A tryptophan, the only one in the target chain, marked the binding site, where a helix bearing two lysines followed a loop rich in proline and isoleucine. The target was an opine dehydrogenase domain-containing protein from Eubacteriales, possibly a single domain of it, and the binder was a 94-residue minibinder.

Target sequence: MEHVLCACTMFGEQAGSDTLEHYFVSTGFIDLLPLALEIAGELGLGNEEMIEAICKVADKCSIYPPIINRGAWFTKVYKEKLLEARADILVYKKCRR

Starting binder sequence: SDRRLVEELMRIMERVAGDARASERRIAEAVRRAGERIARVLREEYGLEPGSEEFRERAEWLFDNALYGFAPGASEEVLERYWRRFREFLRALQ

Here is the predicted structure of the unmutated complex.
Amino acid sequence: MEHVLCACTMFGEQAGSDTLEHYFVSTGFIDLLPLALEIAGELGLGNEEMIEAICKVADKCSIYPPIINRGAWFTKVYKEKLLEARADILVYKKCRR
Amino acid sequence: SDRRLVEELMRIMERVAGDARASERRIAEAVRRAGERIARVLREEYGLEPGSEEFRERAEWLFDNALYGFAPGASEEVLERYWRRFREFLRALQ
Repeated sequence: MEHVLCACTMFGEQAGSDTLEHYFVSTGFIDLLPLALEIAGELGLGNEEMIEAICKVADKCSIYPPIINRGAWFTKVYKEKLLEARADILVYKKCRR
Repeated sequence: SDRRLVEELMRIMERVAGDARASERRIAEAVRRAGERIARVLREEYGLEPGSEEFRERAEWLFDNALYGFAPGASEEVLERYWRRFREFLRALQ
């Protein structure tokens, strides 16, 4: 219950790239979307995970923002949040009733 | 400020380790000095207890930023040598 999925993920369906871009714009990471796509692609993860992950990144950033190197910070944090998002989505879909 | 502290931590790393691929002895000393400075600030200026989750989270955040500044091009393998020592430092404080 402590890890609530974003509204987009709750529907079980994802809009196309427009929805993904919306979340990256609204969280302030649109400039890093190409990097995010590369990271997610290497892990075999799709838009559901990417959207959930960027929301988690935004939450982390609100408390522990990058100070010195935003790109390096994002690379590490986003990969971590992608893996967390994958786990959360699997649990959500398994327990969905 | 957190930026000034991070810059100070970067200077410690530069002076003591010198290069990101420093010997294990130099890494251990650099991490110890940076960790002691972080712990002092968090306890004395923020009132955080070393065993608390907030202490750990903020300490790791500061250390992470200092590493990104000190060794921006270093591989994850190189950075893990510093992180291994820092995690040991944090455990010893509890």

All structures were models, and every binding outcome was predicted from the modelled interface rather than measured. Each variant was made from, and compared with, the best design at that point, called the parent.

## Variant 1: Arg15

Glutamate in place of Arg15 reversed a charge on binder helix 1, at a position with no stable target contact. Predicted binding was essentially unchanged, and the parent was retained. The glutamate also stayed clear of the target, which probably made its charge unimportant.

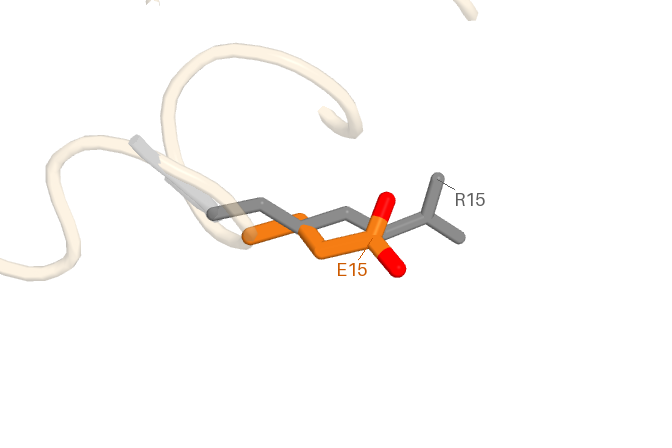
Glutamate (orange) in place of Arg15 (gray), with no target residue (blue in close-ups) near enough to be drawn. These views use one predicted model apiece and draw its polar contacts as dashes; the discussion ignores those that don't recur across predictions.

## Variant 2: Trp61

Trp61, on binder helix 3, lay against target Tyr64, Pro65 and Ile67 and hydrogen-bonded to the Pro65 backbone. Leucine in its place was predicted to impair binding severely and was discarded. The variant could not be placed reliably on the target. Leucine lacks both the broad ring and the NH donor of tryptophan, and either loss may have mattered.

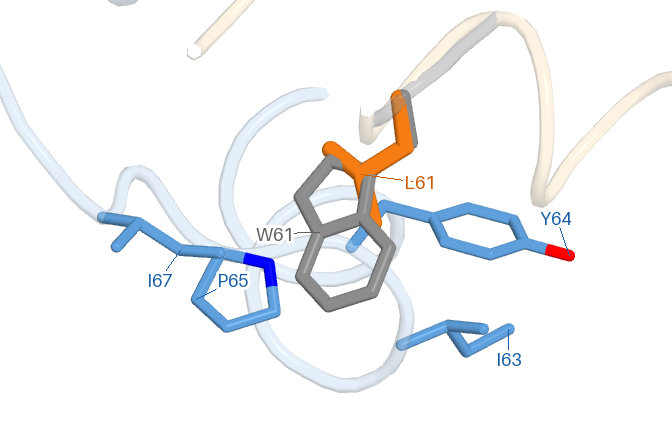
Leucine in place of Trp61, overlaid on the parent's pose, with target Ile63, Tyr64, Pro65 and Ile67.

## Variant 3: Glu57

Phenylalanine was put in place of Glu57, a helix 3 residue that rested against target Tyr64 and hydrogen-bonded to it. Predicted binding fell sharply, so the parent stood. No dependable model of the complex emerged, but the phenyl ring's inability to keep that hydrogen bond was a plausible factor.

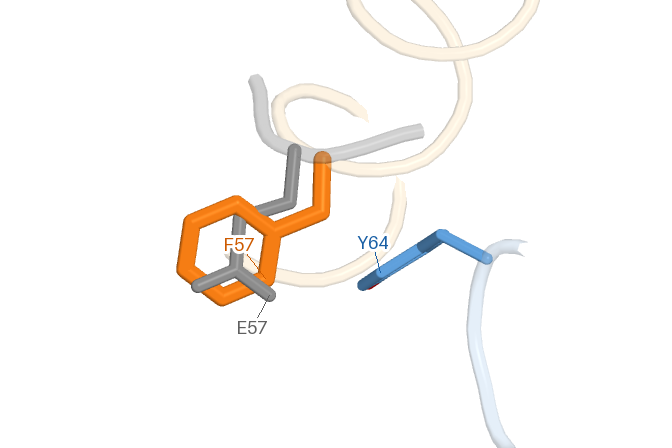
Phenylalanine in place of Glu57, with target Tyr64.

## Variant 4: Met10

On binder helix 1, Met10 packed against target Ile68. Valine in its place was predicted to leave binding much as it was, and was not adopted. The shorter side chain only grazed Ile68, suggesting that close packing from this position contributed little.

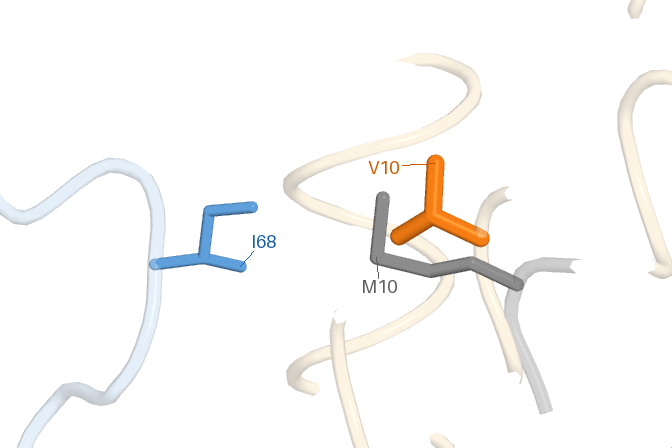
Valine in place of Met10, with target Ile68.

## Variant 5: Ala22

Serine in place of Ala22 added a hydroxyl to a binder loop residue that made no lasting target contact. The prediction was neutral for binding, and alanine was kept. Serine likewise found no steady partner on the target, as expected outside the interface.

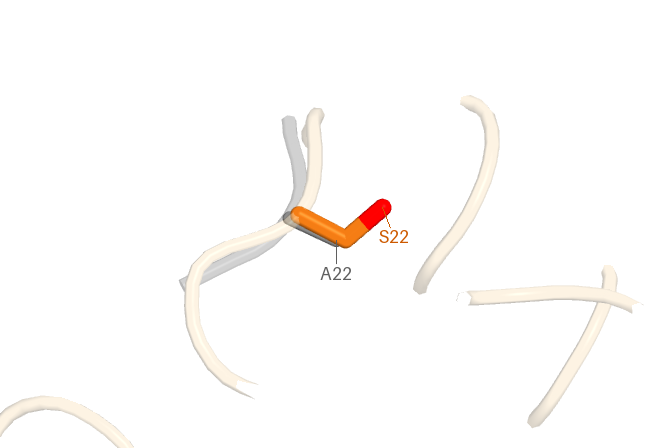
Serine in place of Ala22, with no target residue close enough to show.

## Variant 6: Val6

Val6, on binder helix 1, sat against target Ile67 and Ile68. Leucine in its place was predicted to impair binding greatly, and the parent was retained. No reliable bound arrangement was found. Although also hydrophobic, leucine reaches farther and branches differently, so it may have crowded the two isoleucines.

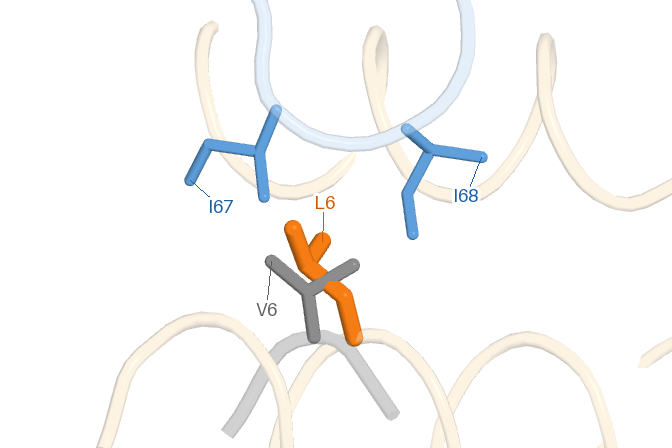
Leucine in place of Val6, with target Ile67 and Ile68.

## Variant 7: Val6

Phenylalanine in place of Val6 put an aromatic ring where the binder met target Ile67 and Ile68. A large loss of binding was predicted, and valine stayed. The variant's position on the target was uncertain. Together with the leucine result, this suggested a space too tight for larger side chains.

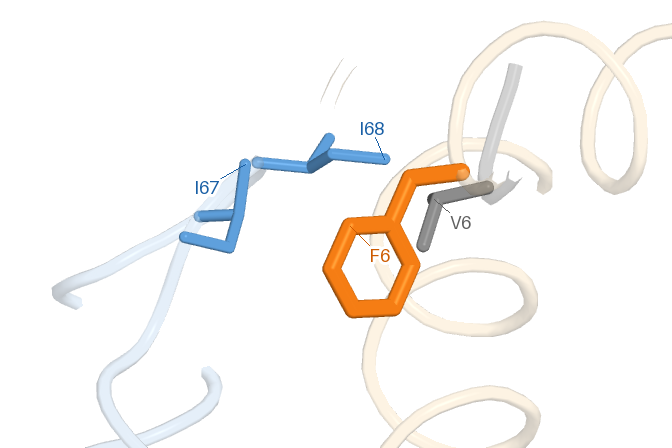
Phenylalanine in place of Val6, with target Ile67 and Ile68.

## Variant 8: Tyr68

Tyr68 of binder helix 3 packed against target Asn69, Ala72 and Trp73, where the loop joined the helix. Phenylalanine in its place was predicted to improve binding substantially, and this variant became the parent.

Phe68 lay against target Ala72, Trp73 and Lys76 and made a backbone hydrogen bond with Asn69, while binder Asn65 lost its hydrogen bond to the target Ile68 backbone. A hydroxyl is costly to bury without a partner, so removing it may have let the ring settle better on this largely nonpolar patch.

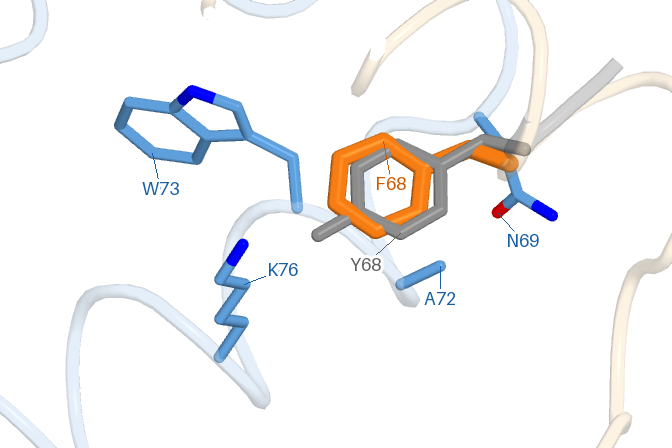
Phenylalanine in place of Tyr68, with target Asn69, Ala72, Trp73 and Lys76.

## Variant 9: Asp2

Proline was introduced in place of Asp2, which brushed target Ile67 from the start of binder helix 1. Predicted binding hardly moved, and the parent was kept. The contact remained marginal, and proline was probably tolerated because the first turn of a helix accommodates its ring.

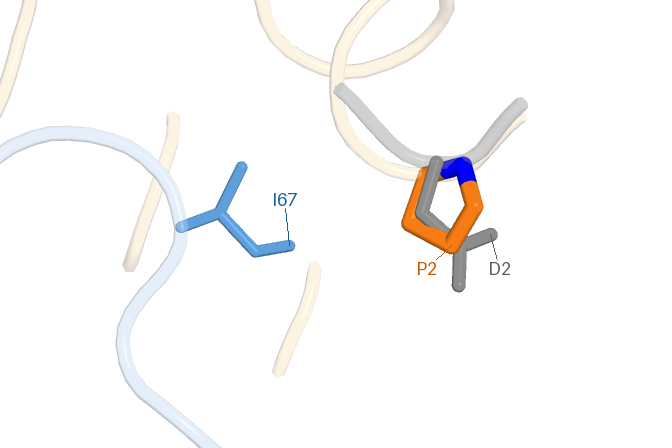
Proline in place of Asp2, with target Ile67.

## Variant 10: Glu7

Glu7, on binder helix 1, made only glancing contact with target Ile68. Phenylalanine in its place was predicted to impair binding and was not carried forward. The ring did pack against Ile68, but binder Phe68 lost its backbone hydrogen bond with target Asn69. The added bulk may have shifted the binder, costing more elsewhere than it gained locally.

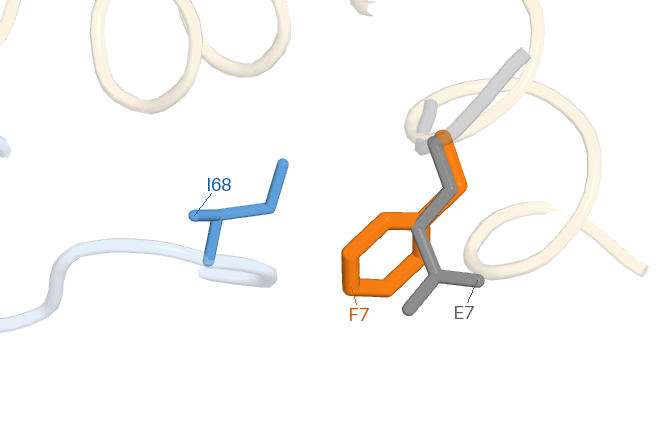
Phenylalanine in place of Glu7, with target Ile68.

## Variant 11: Leu79

Glycine in place of Leu79 removed a side chain on binder helix 4 that had no persistent target contact. No appreciable change in binding was predicted, and leucine was retained. Glycine did not engage the target either, and its tendency to loosen helices apparently had little effect on the modelled interface.

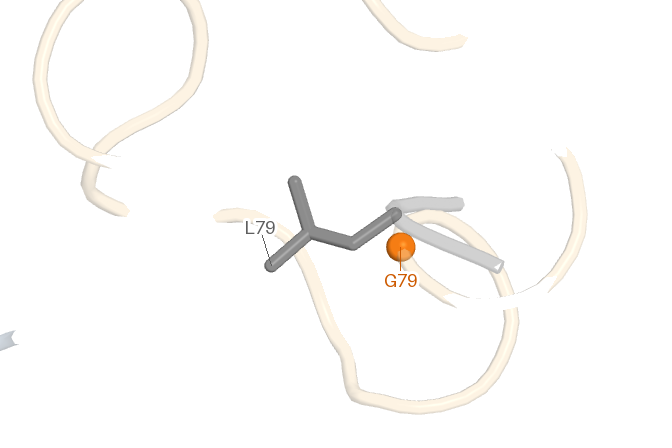
Glycine in place of Leu79, with no target residue within drawing range.

## Variant 12: Trp61

Phenylalanine in place of Trp61 changed the binder ring that covered target Tyr64, Pro65 and Ile67 and hydrogen-bonded to the Pro65 backbone. The substitution was predicted to impair binding severely, so tryptophan stayed. Phenylalanine still met the same residues but lacked the hydrogen bond. Taken with the leucine variant, this implied that the loop needed the indole's donor, its larger surface, or both.

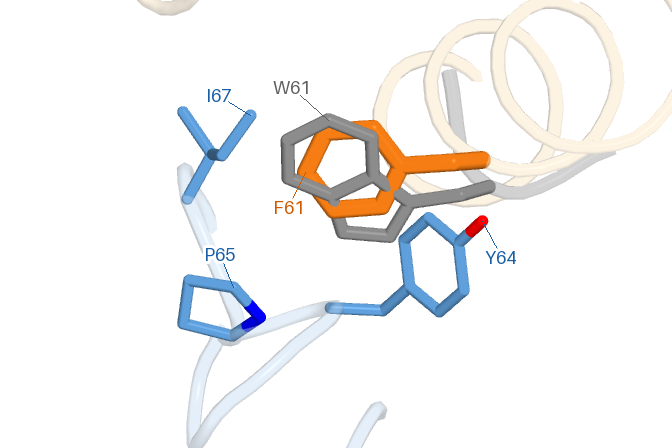
Phenylalanine in place of Trp61, with target Tyr64, Pro65 and Ile67.

## Variant 13: Trp83

From binder helix 4, Trp83 scarcely reached target Lys76. With phenylalanine in its place, binding was predicted to improve, and the variant became the parent. Phe83 packed against Lys76, although binder Val6 no longer packed against target Ile67. The smaller ring may have fitted more closely along the hydrocarbon part of the lysine.

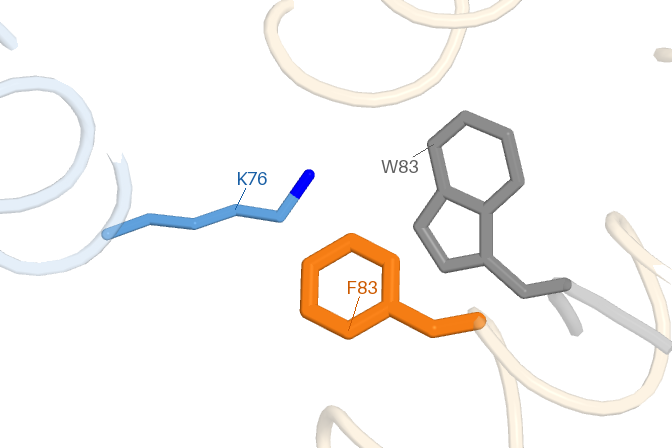
Phenylalanine in place of Trp83, with target Lys76.

## Variant 14: Glu57

Tryptophan was put in place of Glu57, the binder's packing and hydrogen-bonding partner for target Tyr64. This was predicted to impair binding, and the parent stood. Trp57 kept the packing but not the hydrogen bond. Both aromatic substitutions here thus pointed to a role for the glutamate's polar contact.

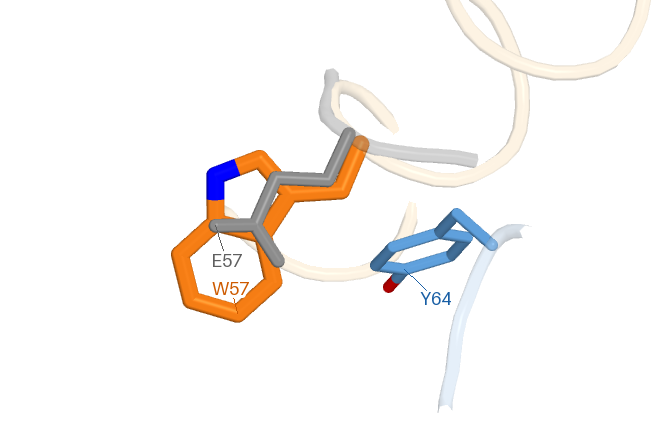
Tryptophan in place of Glu57, with target Tyr64.

## Variant 15: Asp64

Asp64 of binder helix 3 lay against target Lys76 and formed a salt bridge with it. Glutamate in its place weakened predicted binding and was dropped. The salt bridge survived but the packing did not, suggesting that side-chain length mattered even when the charge was preserved.

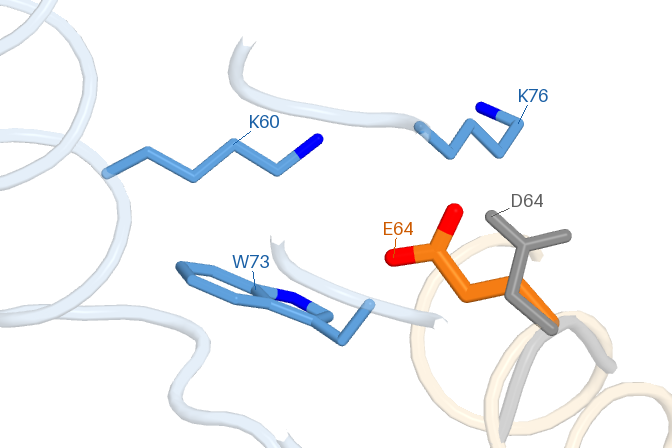
Glutamate in place of Asp64, with target Lys60, Trp73 and Lys76.

## Variant 16: Glu76

Tryptophan was placed on binder helix 4 in place of Glu76, which formed a salt bridge with target Lys79. Binding was predicted to remain about the same, and glutamate was kept. Trp76 gave up the salt bridge and rested against target Thr75 and Lys76, so the loss and the gain may have cancelled.

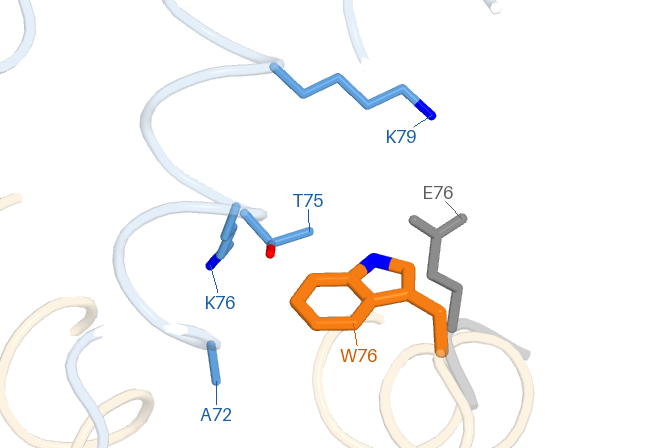
Tryptophan in place of Glu76, with target Ala72, Thr75, Lys76 and Lys79.

## Variant 17: Phe68

Binder Phe68 contacted target Ala72, Trp73 and Lys76 and shared a backbone hydrogen bond with Asn69. Alanine in its place was predicted to impair binding greatly, and the parent was retained. Ala68 only skimmed Asn69 and Ala72, and the hydrogen bond was gone. The position therefore appeared to need a ring to fill the patch, preferably one without a hydroxyl.

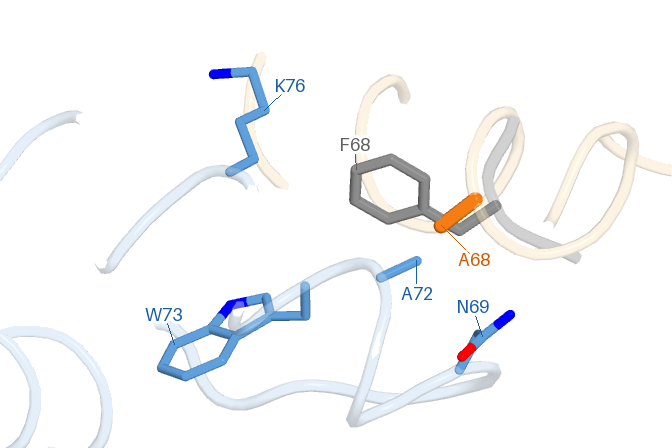
Alanine in place of Phe68, with target Asn69, Ala72, Trp73 and Lys76.

## Variant 18: Arg3

Valine in place of Arg3 shortened a helix 1 side chain that lay on target Ile67 and hydrogen-bonded to its backbone. Predicted binding was little altered, and arginine stayed. Valine kept only a faint contact with Ile67, and the contacts did not explain why the loss cost so little.

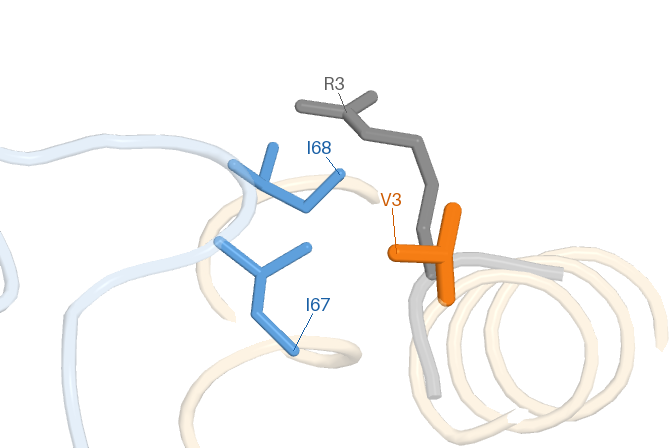
Valine in place of Arg3, with target Ile67 and Ile68.

## Final design

The best design was variant 13, which carried phenylalanine in place of both Tyr68 and Trp83. It was predicted to bind far better than the starting design, and its interface was modelled with confidence.

Final binder sequence: SDRRLVEELMRIMERVAGDARASERRIAEAVRRAGERIARVLREEYGLEPGSEEFRERAEWLFDNALFGFAPGASEEVLERYFRRFREFLRALQ

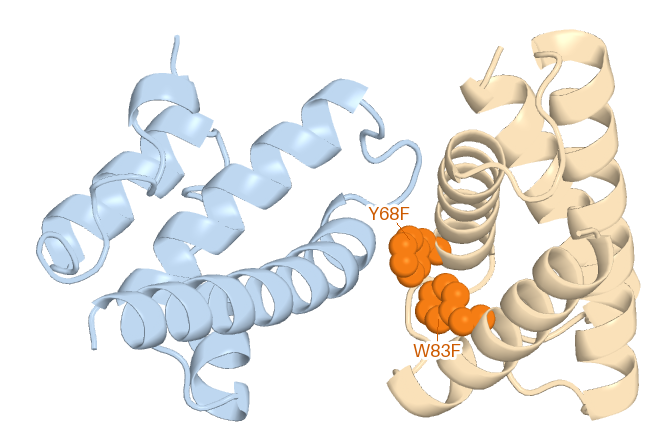
The final complex, with the target in pale blue, the binder in pale orange and the substituted Phe68 and Phe83 as orange spheres.

## What the predictions favored

Along the target loop, the predictions favored tryptophan at binder position 61, which in the final model covered target Tyr64, Pro65 and Ile67 and hydrogen-bonded to the backbone of the first two. They also favored a hydrogen-bonding glutamate at position 57, opposite target Tyr64, and a compact valine at position 6, beside target Ile68. Binder Asn65 hydrogen-bonded to the target Ile67 backbone but was never varied.

On the target helix, the preferred arrangement was phenylalanine at binder position 68, against Ala72, Trp73 and Lys76, with that lysine also held by a short acidic aspartate at position 64 and phenylalanine at position 83. Binder positions 3, 10 and 76 touched the target, but each tolerated the one substitution tried.

The predictions argued against smaller side chains at binder position 61, larger ones at 6, aromatic rings at 7 or 57, a longer acid at 64 and removal of the ring at 68. Overall, they favored closely fitted rings and well-placed polar contacts over added hydrophobic bulk.